# Nanobody variants against a Hyphomicrobiales helix-turn-helix protein

The target is a helix-turn-helix protein from Hyphomicrobiales, or possibly one domain of it.

Target sequence: MTGRDFSLLAAQIRAARGLLGWSQDYLAKGCKMHRSTLADLEGGKREPHEATLSVLMNELAAAGIQFTETGVQFRKWPPKTYVPSGVKSKK

Starting nanobody, numbered sequentially like the target: QVQLVESGGGVVQPGRSLRLSCAASGFTLSYFIVGWYRQAPGKQRELVASIFQLLGKINYADSVKGRFTISRDNSKNTMYLQMNSLKPEDTAVYYCAKIDVYSDGSDVDYWGQGTQVTVSS

Predicted starting complex, target first:
């Protein structure tokens, strides 16, 4: 019934941020989400909303992250510089 | 580089089955929303089925519910569309797609080249 464990995904996302050298604030801004939303997701305690997760995965992939069965890696080393979409959105 | 390659199309009689495959490269299929669209002659492209494996979410168009099943093989980075009880109105070019969700909707960033399915009596 409750069969979904998000602890691995949460750890992978934290590791991806570590590879990129990004703070939670920076990644959250890049995804146009509140920092608390990212913090909840990285806590792995509950199912994330579909749109929230999809945006996050797309931004990490664009930054050069590849998710593997139990981990994360750069798709190509060295990665190209990437600025997340929400950080580029200037008024 | 993201690539999606469809296969498995063909000509079949009504009531028969086909299984389409979509081999993905450049991204890990199970971490994104992926799916199948189709375009019949003279019609607009329509969503047939989608899967977001991370959340266990699968969606089907009403016209194919109960007949079509989307699935995947993560070790081959490949998704499938099992099409049973095929009807002439299922005749179309079928495309696999990587579907991106934005705050104001969804869009398809990457398409395959398509595979023809023809159901004729």
């Amino acid at each position: 019934m409750t069969g979904r464990d998000f602890s691995l995904l949460a750890a992978q996302i934290r590791a991806a941020r570590g590879l990129l050298g990004w703070s939670q604030d920076y990644l959250a801004k890049g995804c146009k989400m509140h920092r608390s939303t990212l913090a909840d997701l990285e806590g792995g305690k509950r199912e994330p909303h579909e749109a929230t997760l999809s945006v996050l995965m797309n931004e990490l992939a664009a930054a050069g992250i590849q998710f593997t069965e139990t981990g994360v890696q750069f798709r190509k080393w060295p990665p190209k510089t990437y600025v997340p979409s929400g950080v580029k959105s200037k008024k | 580089q993201v690539q999606l390659v469809e296969s498995g199309g063909g000509v079949v009689q009504p009531g028969r089955s086909l299984r389409l495959s979509c081999a993905a490269s450049g991204f890990t299929l199970s971490y994104f929303i992926v799916g199948w669209y189709r375009q019949a002659p003279g019609k607009q492209r329509e969503l047939v089925a989608s899967i977001f494996q991370l959340l266990g979410k699968i969606n089907y168009a009403d016209s194919v519910k109960g007949r079509f099943t989307i699935s995947r093989d993560n070790s081959k980075n490949t998704m499938y569309l099992q099409m049973n009880s095929l009807k002439p109105e299922d005749t179309a070019v079928y495309y696999c797609a990587k579907i991106d969700v934005y705050s104001d909707g969804s869009d398809v960033d990457y398409w395959g080249q398509g595979t023809q399915v023809t159901v004729s009596s």

All structures and binding outcomes here are computed predictions, with no measured affinities behind them.

## F32T+Q53E

The first mutant replaces binder Phe32 in CDR1, which rests against target Met57, Asn58 and Ala61, and binder Gln53 in CDR2, which grazes target Arg4. It ranks far worse than the starting design, which remains the current lead. No reliable pose emerges. Threonine may be too small to cover the helix surface under the ring, although the effects of the two replacements cannot be separated here.

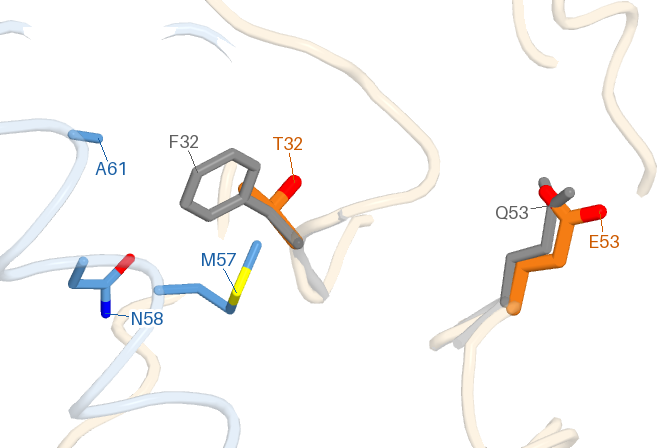
F32T+Q53E laid onto the starting pose, with old side chains in gray, new ones in orange and target Met57, Asn58 and Ala61 in blue. In every panel, a dashed line is a polar contact in that particular model; the description keeps to bonds found in a majority of the models.

## F32Y

Tyrosine adds a hydroxyl to binder Phe32, the ring lying over target Met57, Asn58 and Ala61. Predicted binding is essentially unchanged, and the current lead keeps phenylalanine. Tyr32 covers the same residues, suggesting that the ring does the work and the hydroxyl adds little.

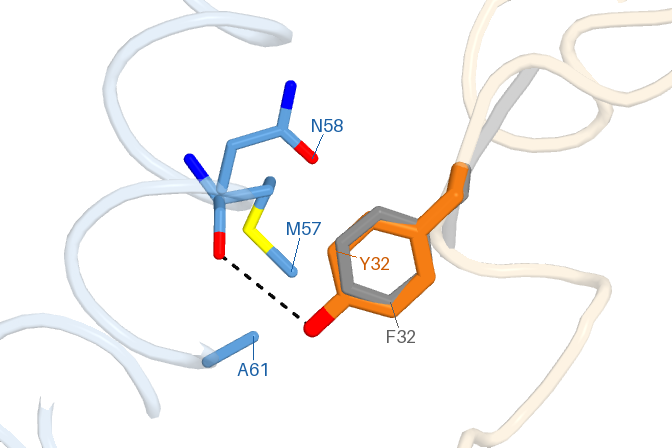
F32Y with target Met57, Asn58 and Ala61.

## T28E

Binder Thr28 in CDR1, which hydrogen bonds to the backbone of target Phe67, becomes glutamate. This mutant is predicted to bind more tightly and becomes the current lead. Glu28 only brushes target Gln66 and Phe67. Elsewhere, binder Tyr31 loses its hydrogen bond to target Gln12, and binder Val101 its packing against target Ser54. These contacts do not explain the gain.

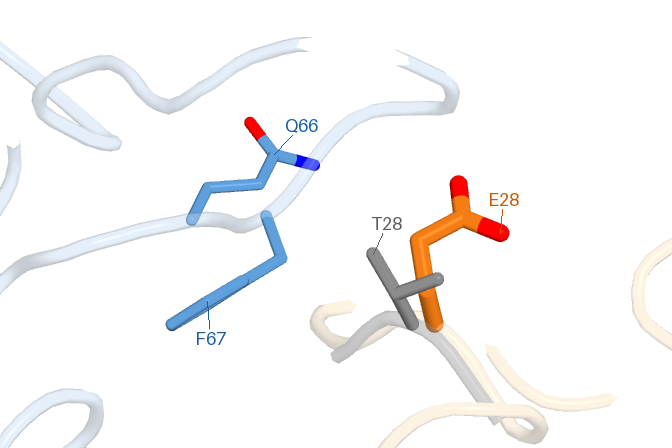
T28E with target Gln66 and Phe67.

## Y102T

In CDR3, threonine replaces binder Tyr102, which lightly touches target Ala51 and Val55. The mutant ranks about level with the current lead and is not carried forward. Thr102 sits against target Val55, so a smaller side chain can apparently reach this part of the helix, though to no net advantage.

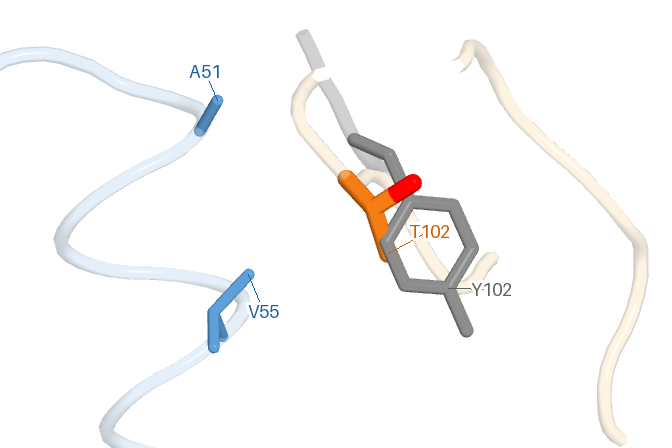
Y102T with target Ala51 and Val55.

## G26S

Serine takes the place of binder Gly26, a CDR1 residue in marginal contact with target Arg75. The ranking hardly moves, and glycine stays. Ser26 makes no lasting contact with the target, which probably places this position at the edge of the site.

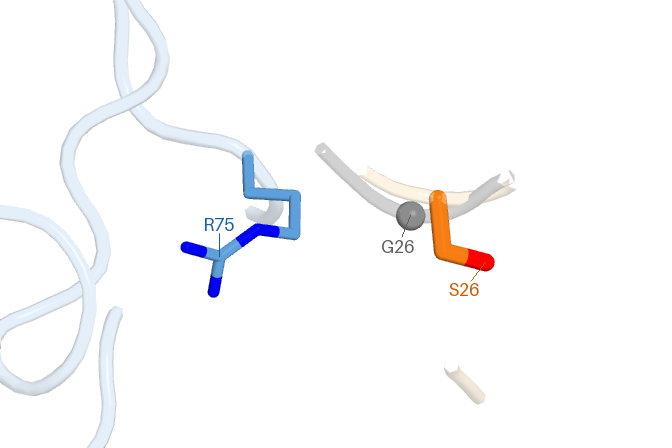
G26S with target Arg75.

## F32Q+K57V

This mutant changes binder Phe32, which covers target Met57, Asn58 and Ala61, and binder Lys57 in CDR2, which forms a salt bridge with target Glu47. It is predicted to bind far more weakly, leaving the current lead in place. The nanobody cannot be positioned with confidence. Losing an aromatic surface, a charge pair or both could be responsible.

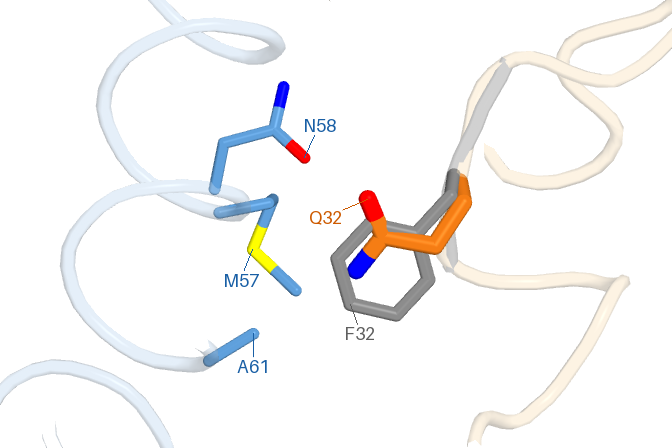
F32Q laid onto the earlier design's pose, with target Met57, Asn58 and Ala61.

## L54I+D100V

Binder Leu54 in CDR2 becomes isoleucine, and binder Asp100 in CDR3 becomes valine. The leucine lies against target Leu9, Leu53 and Met57 and hydrogen bonds through its backbone to target Arg4, while the aspartate hydrogen bonds to target Asn58. Together the replacements rank far better, and both enter the current lead.

Ile54 keeps the backbone bond but packs only against target Leu9. Val100 rests on target Asn58, and binder Tyr31 regains its hydrogen bond to target Gln12. Valine may cover the helix without the cost of stripping water from a carboxylate, but neither replacement is tested alone, so the credit belongs to the pair.

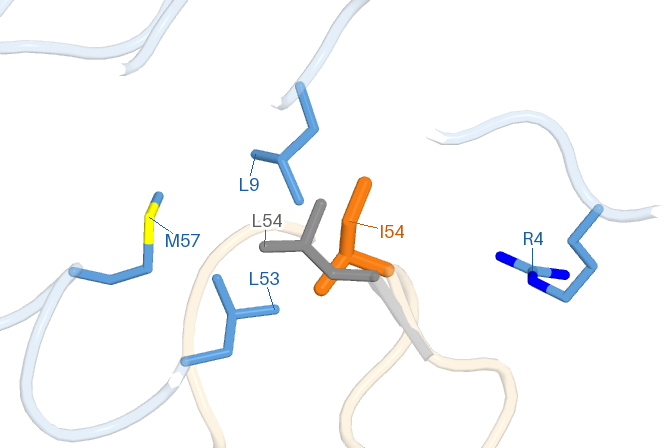
L54I with target Arg4, Leu9, Leu53 and Met57.

## I33H+D109S

Histidine replaces binder Ile33 in CDR1, which leans on target Glu50, and serine replaces binder Asp109 in CDR3, which just reaches target Asn58. The mutant ranks worse than the current lead and is set aside. His33 hydrogen bonds to target Glu50, binder Lys57 now packs against that glutamate, and Ser109 remains at the fringe of target Asn58. The new hydrogen bond may not repay the loss of isoleucine's packing, though the second replacement clouds the comparison.

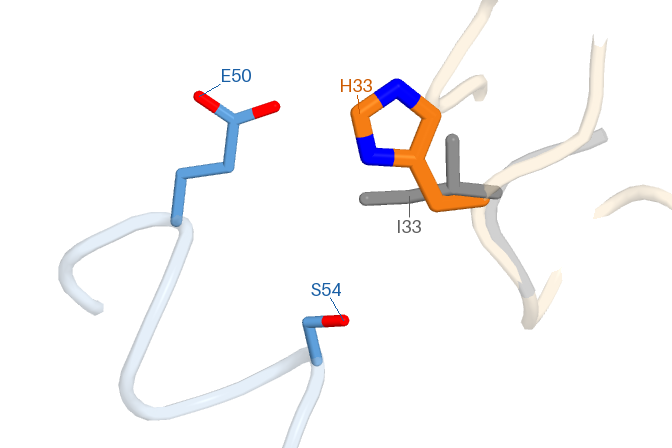
I33H from the double mutant, with target Glu50 and Ser54.

## I33H

Here the only replacement is histidine for binder Ile33, the side chain resting on target Glu50. Predicted binding is far weaker than for the current lead, so isoleucine is retained. His33 both hydrogen bonds to and packs against target Glu50. Binder Lys57 also gains contact with that glutamate, and binder Val100 with target Val55.

Added contacts therefore need not mean a better design. The rigid, polar ring may fit poorly or be costly to bury. The milder loss with D109S present hints at some compensation, which the contacts do not account for.

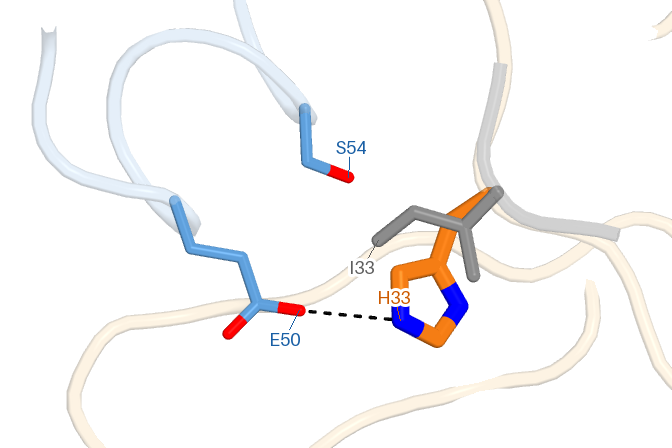
I33H alone, with target Glu50 and Ser54.

## D104G

Binder Asp104, a CDR3 residue without persistent target contact, becomes glycine. The mutant ranks much the same, and the current lead stands. Gly104 is likewise out of contact, although binder Lys57 picks up packing against target Glu50. The aspartate side chain seems to contribute little to the interface.

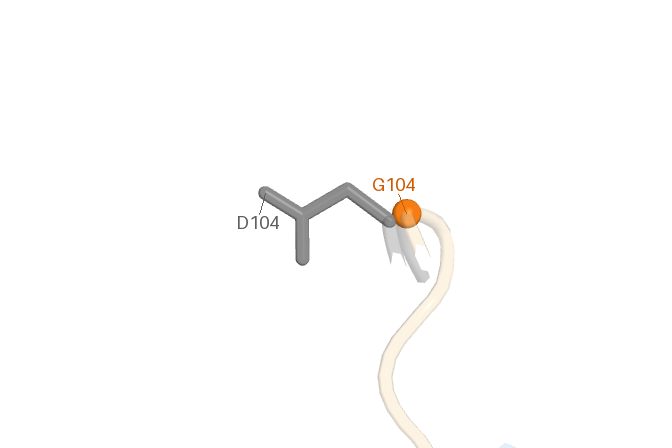
D104G, with no target residue near enough to be drawn.

## Q53D

Aspartate replaces binder Gln53, which skims target Arg4. No appreciable change in binding is predicted, and glutamine is kept. Asp53 has no stable target contact, while binder Lys57 again settles against target Glu50. Placing a negative charge near the arginine is apparently not enough to form a salt bridge.

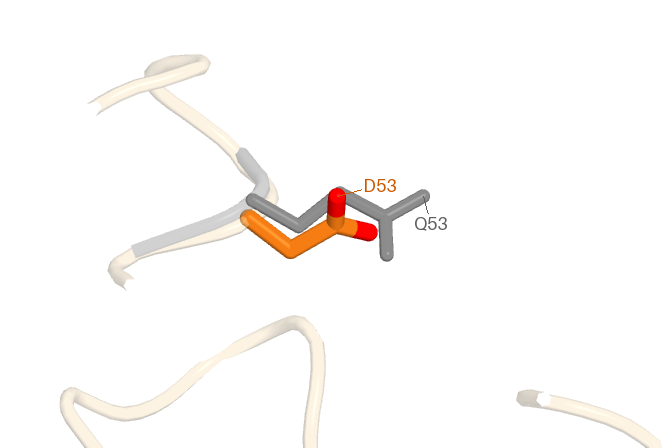
Q53D, with no target residue within drawing range.

## E28Y+V100G

In the current lead, binder Glu28 hydrogen bonds to target Gln66 and binder Val100 lies against target Asn58. This mutant changes them to tyrosine and glycine, respectively. It ranks far worse, and neither replacement is kept.

Tyr28 rests on target Phe67 and Thr68, and the Gly100 backbone hydrogen bonds to target Ser54. Binder Val101 takes over from binder Tyr102 against target Val55. Glycine may uncover target Asn58 and loosen CDR3, but a penalty from the tyrosine cannot be excluded.

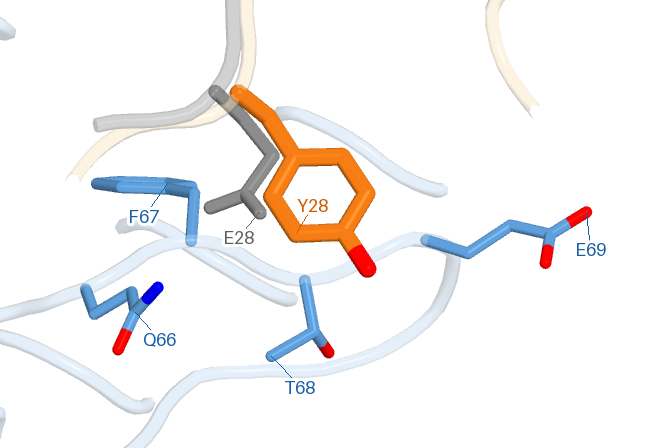
E28Y with target Gln66, Phe67, Thr68 and Glu69.

## V100L

Binder Val100, in contact with target Asn58, is lengthened to leucine. The mutant is predicted to bind more weakly, so the current lead retains valine. Leu100 meets the same asparagine, leaving the loss unexplained by contacts alone. A compact, beta-branched side chain may fit the space or support the loop better than a longer one.

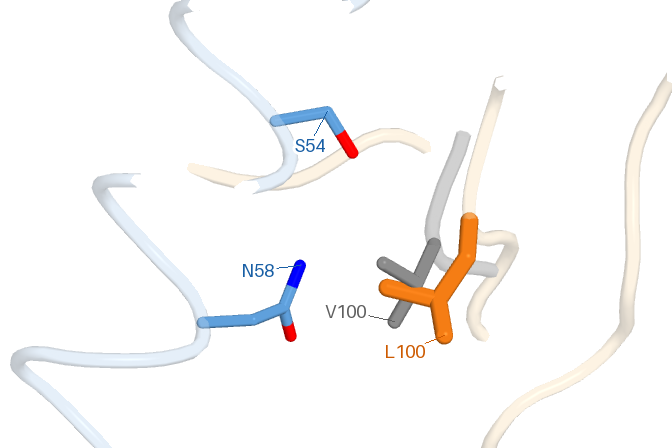
V100L with target Ser54 and Asn58.

## E28M

Methionine replaces binder Glu28, the hydrogen-bond partner of target Gln66. The mutant ranks better and takes over as the current lead. Met28 lies against target Thr68. Binder Lys57 gains packing with target Glu50, while binder Ile54 loses its packing with target Leu9.

Both glutamate and methionine have now improved the ranking at a position that began as threonine. A long, flexible side chain may suit this edge of the target, with methionine offering that reach without a charge to desolvate.

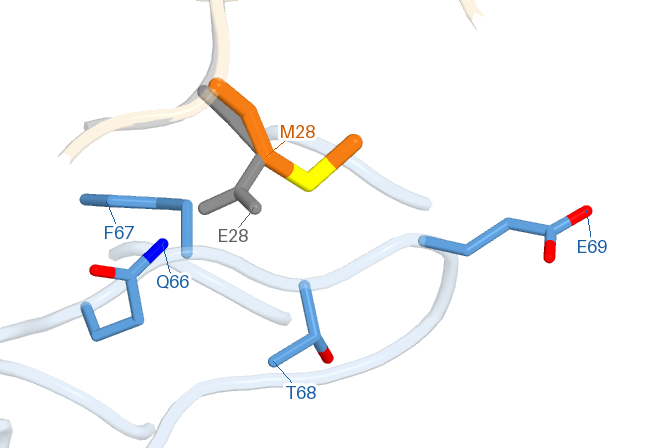
E28M with target Gln66, Phe67, Thr68 and Glu69.

## M28T+I33P

Binder Met28, which contacts target Thr68, returns to threonine, and binder Ile33, which contacts target Glu50, becomes proline. Far weaker binding is predicted, and the current lead is unchanged. No dependable pose is available for reading contacts. Threonine has already ranked below glutamate at position 28, and proline removes a backbone NH and may distort the end of CDR1, so both could contribute.

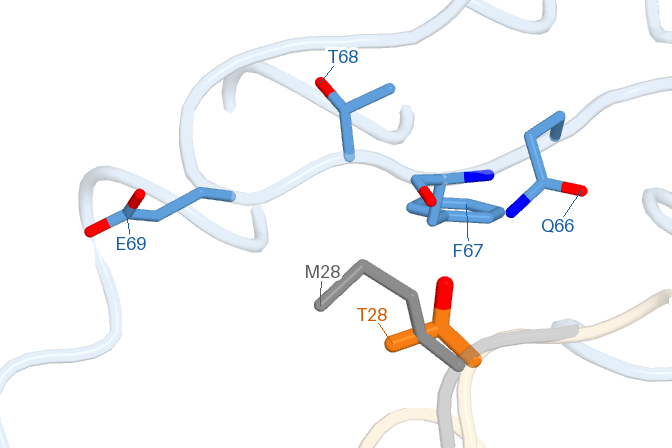
M28T laid onto the earlier design's pose, with target Gln66, Phe67, Thr68 and Glu69.

## Q53E+D107S

Glutamate replaces binder Gln53, in glancing contact with target Arg4, and serine replaces binder Asp107 in CDR3, which has no consistent target partner. The mutant ranks on a par with the current lead and is not adopted. Glu53 still only grazes the arginine, and Ser107 makes no regular contact. Tolerance of Q53E here points to F32T as the likelier cause of the loss in F32T+Q53E, although the backgrounds differ.

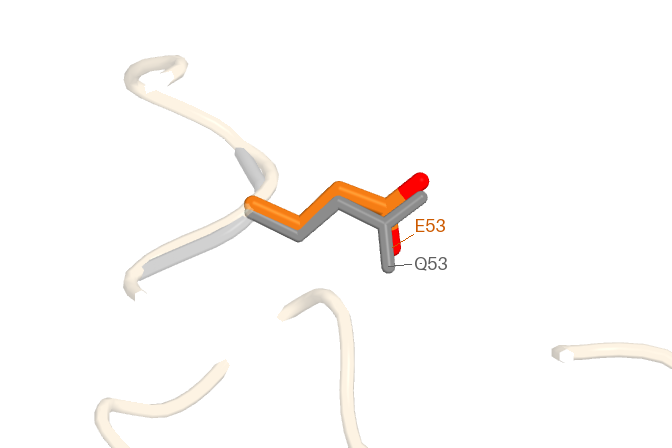
Q53E, with no target residue close enough to appear.

## T28M+L54I+D100V

The best design of the series is the E28M mutant, which differs from the start by T28M+L54I+D100V. It ranks far better than the starting nanobody, and its interface is predicted with confidence.

Final sequence: QVQLVESGGGVVQPGRSLRLSCAASGFMLSYFIVGWYRQAPGKQRELVASIFQILGKINYADSVKGRFTISRDNSKNTMYLQMNSLKPEDTAVYYCAKIVVYSDGSDVDYWGQGTQVTVSS

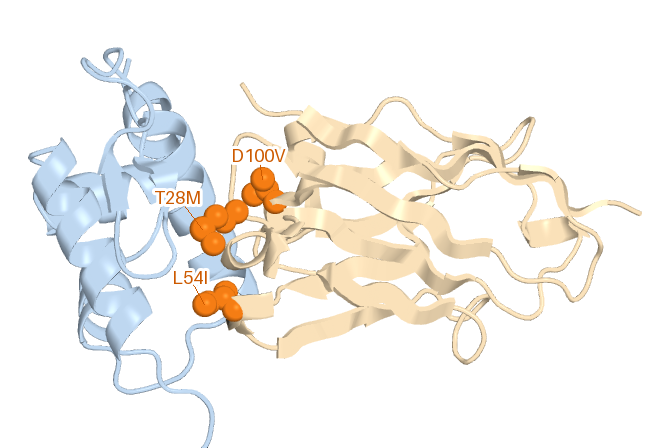
The whole final complex, with the target in pale blue, the binder in pale orange and the T28M+L54I+D100V side chains as orange spheres.

## What the predictions favor against this target

The modelled interface rests on aromatic and aliphatic side chains in CDR1 and CDR2. Binder Tyr31 lies against target Leu9, Gln12, Met57 and Phe67, and hydrogen bonds to that glutamine and the backbone of target Thr68. Binder Phe52 covers target Glu50, Leu53 and Ser54, while binder Leu55 meets target Phe6, Glu47, Pro48, Glu50 and Leu53. These binder positions are never varied, so their importance is inferred from the structure. Around them, binder Lys57 pairs with target Glu47, binder Lys98 hydrogen bonds to target Asn58, and binder Val101 and Tyr102 lie along target Ala51, Ser54 and Val55.

Among the varied binder positions, the predictions favor phenylalanine or tyrosine at 32, over target Met57, Asn58 and Ala61, and isoleucine at 33, against target Glu50. They favor a long, flexible side chain at 28, preferably methionine, and a compact valine at 100 against target Asn58, accompanied by isoleucine at 54. The replacements tried at 26, 53, 102, 104 and 107 offer no evident gain.

The predictions disfavor histidine at binder position 33 and leucine at 100. Threonine or glutamine at 32, proline at 33, valine at 57, tyrosine at 28 and glycine at 100 also warrant caution, though each appears only in a double mutant. Even beside polar target residues such as Glu50 and Asn58, well-fitted nonpolar packing tends to rank above an added hydrogen bond.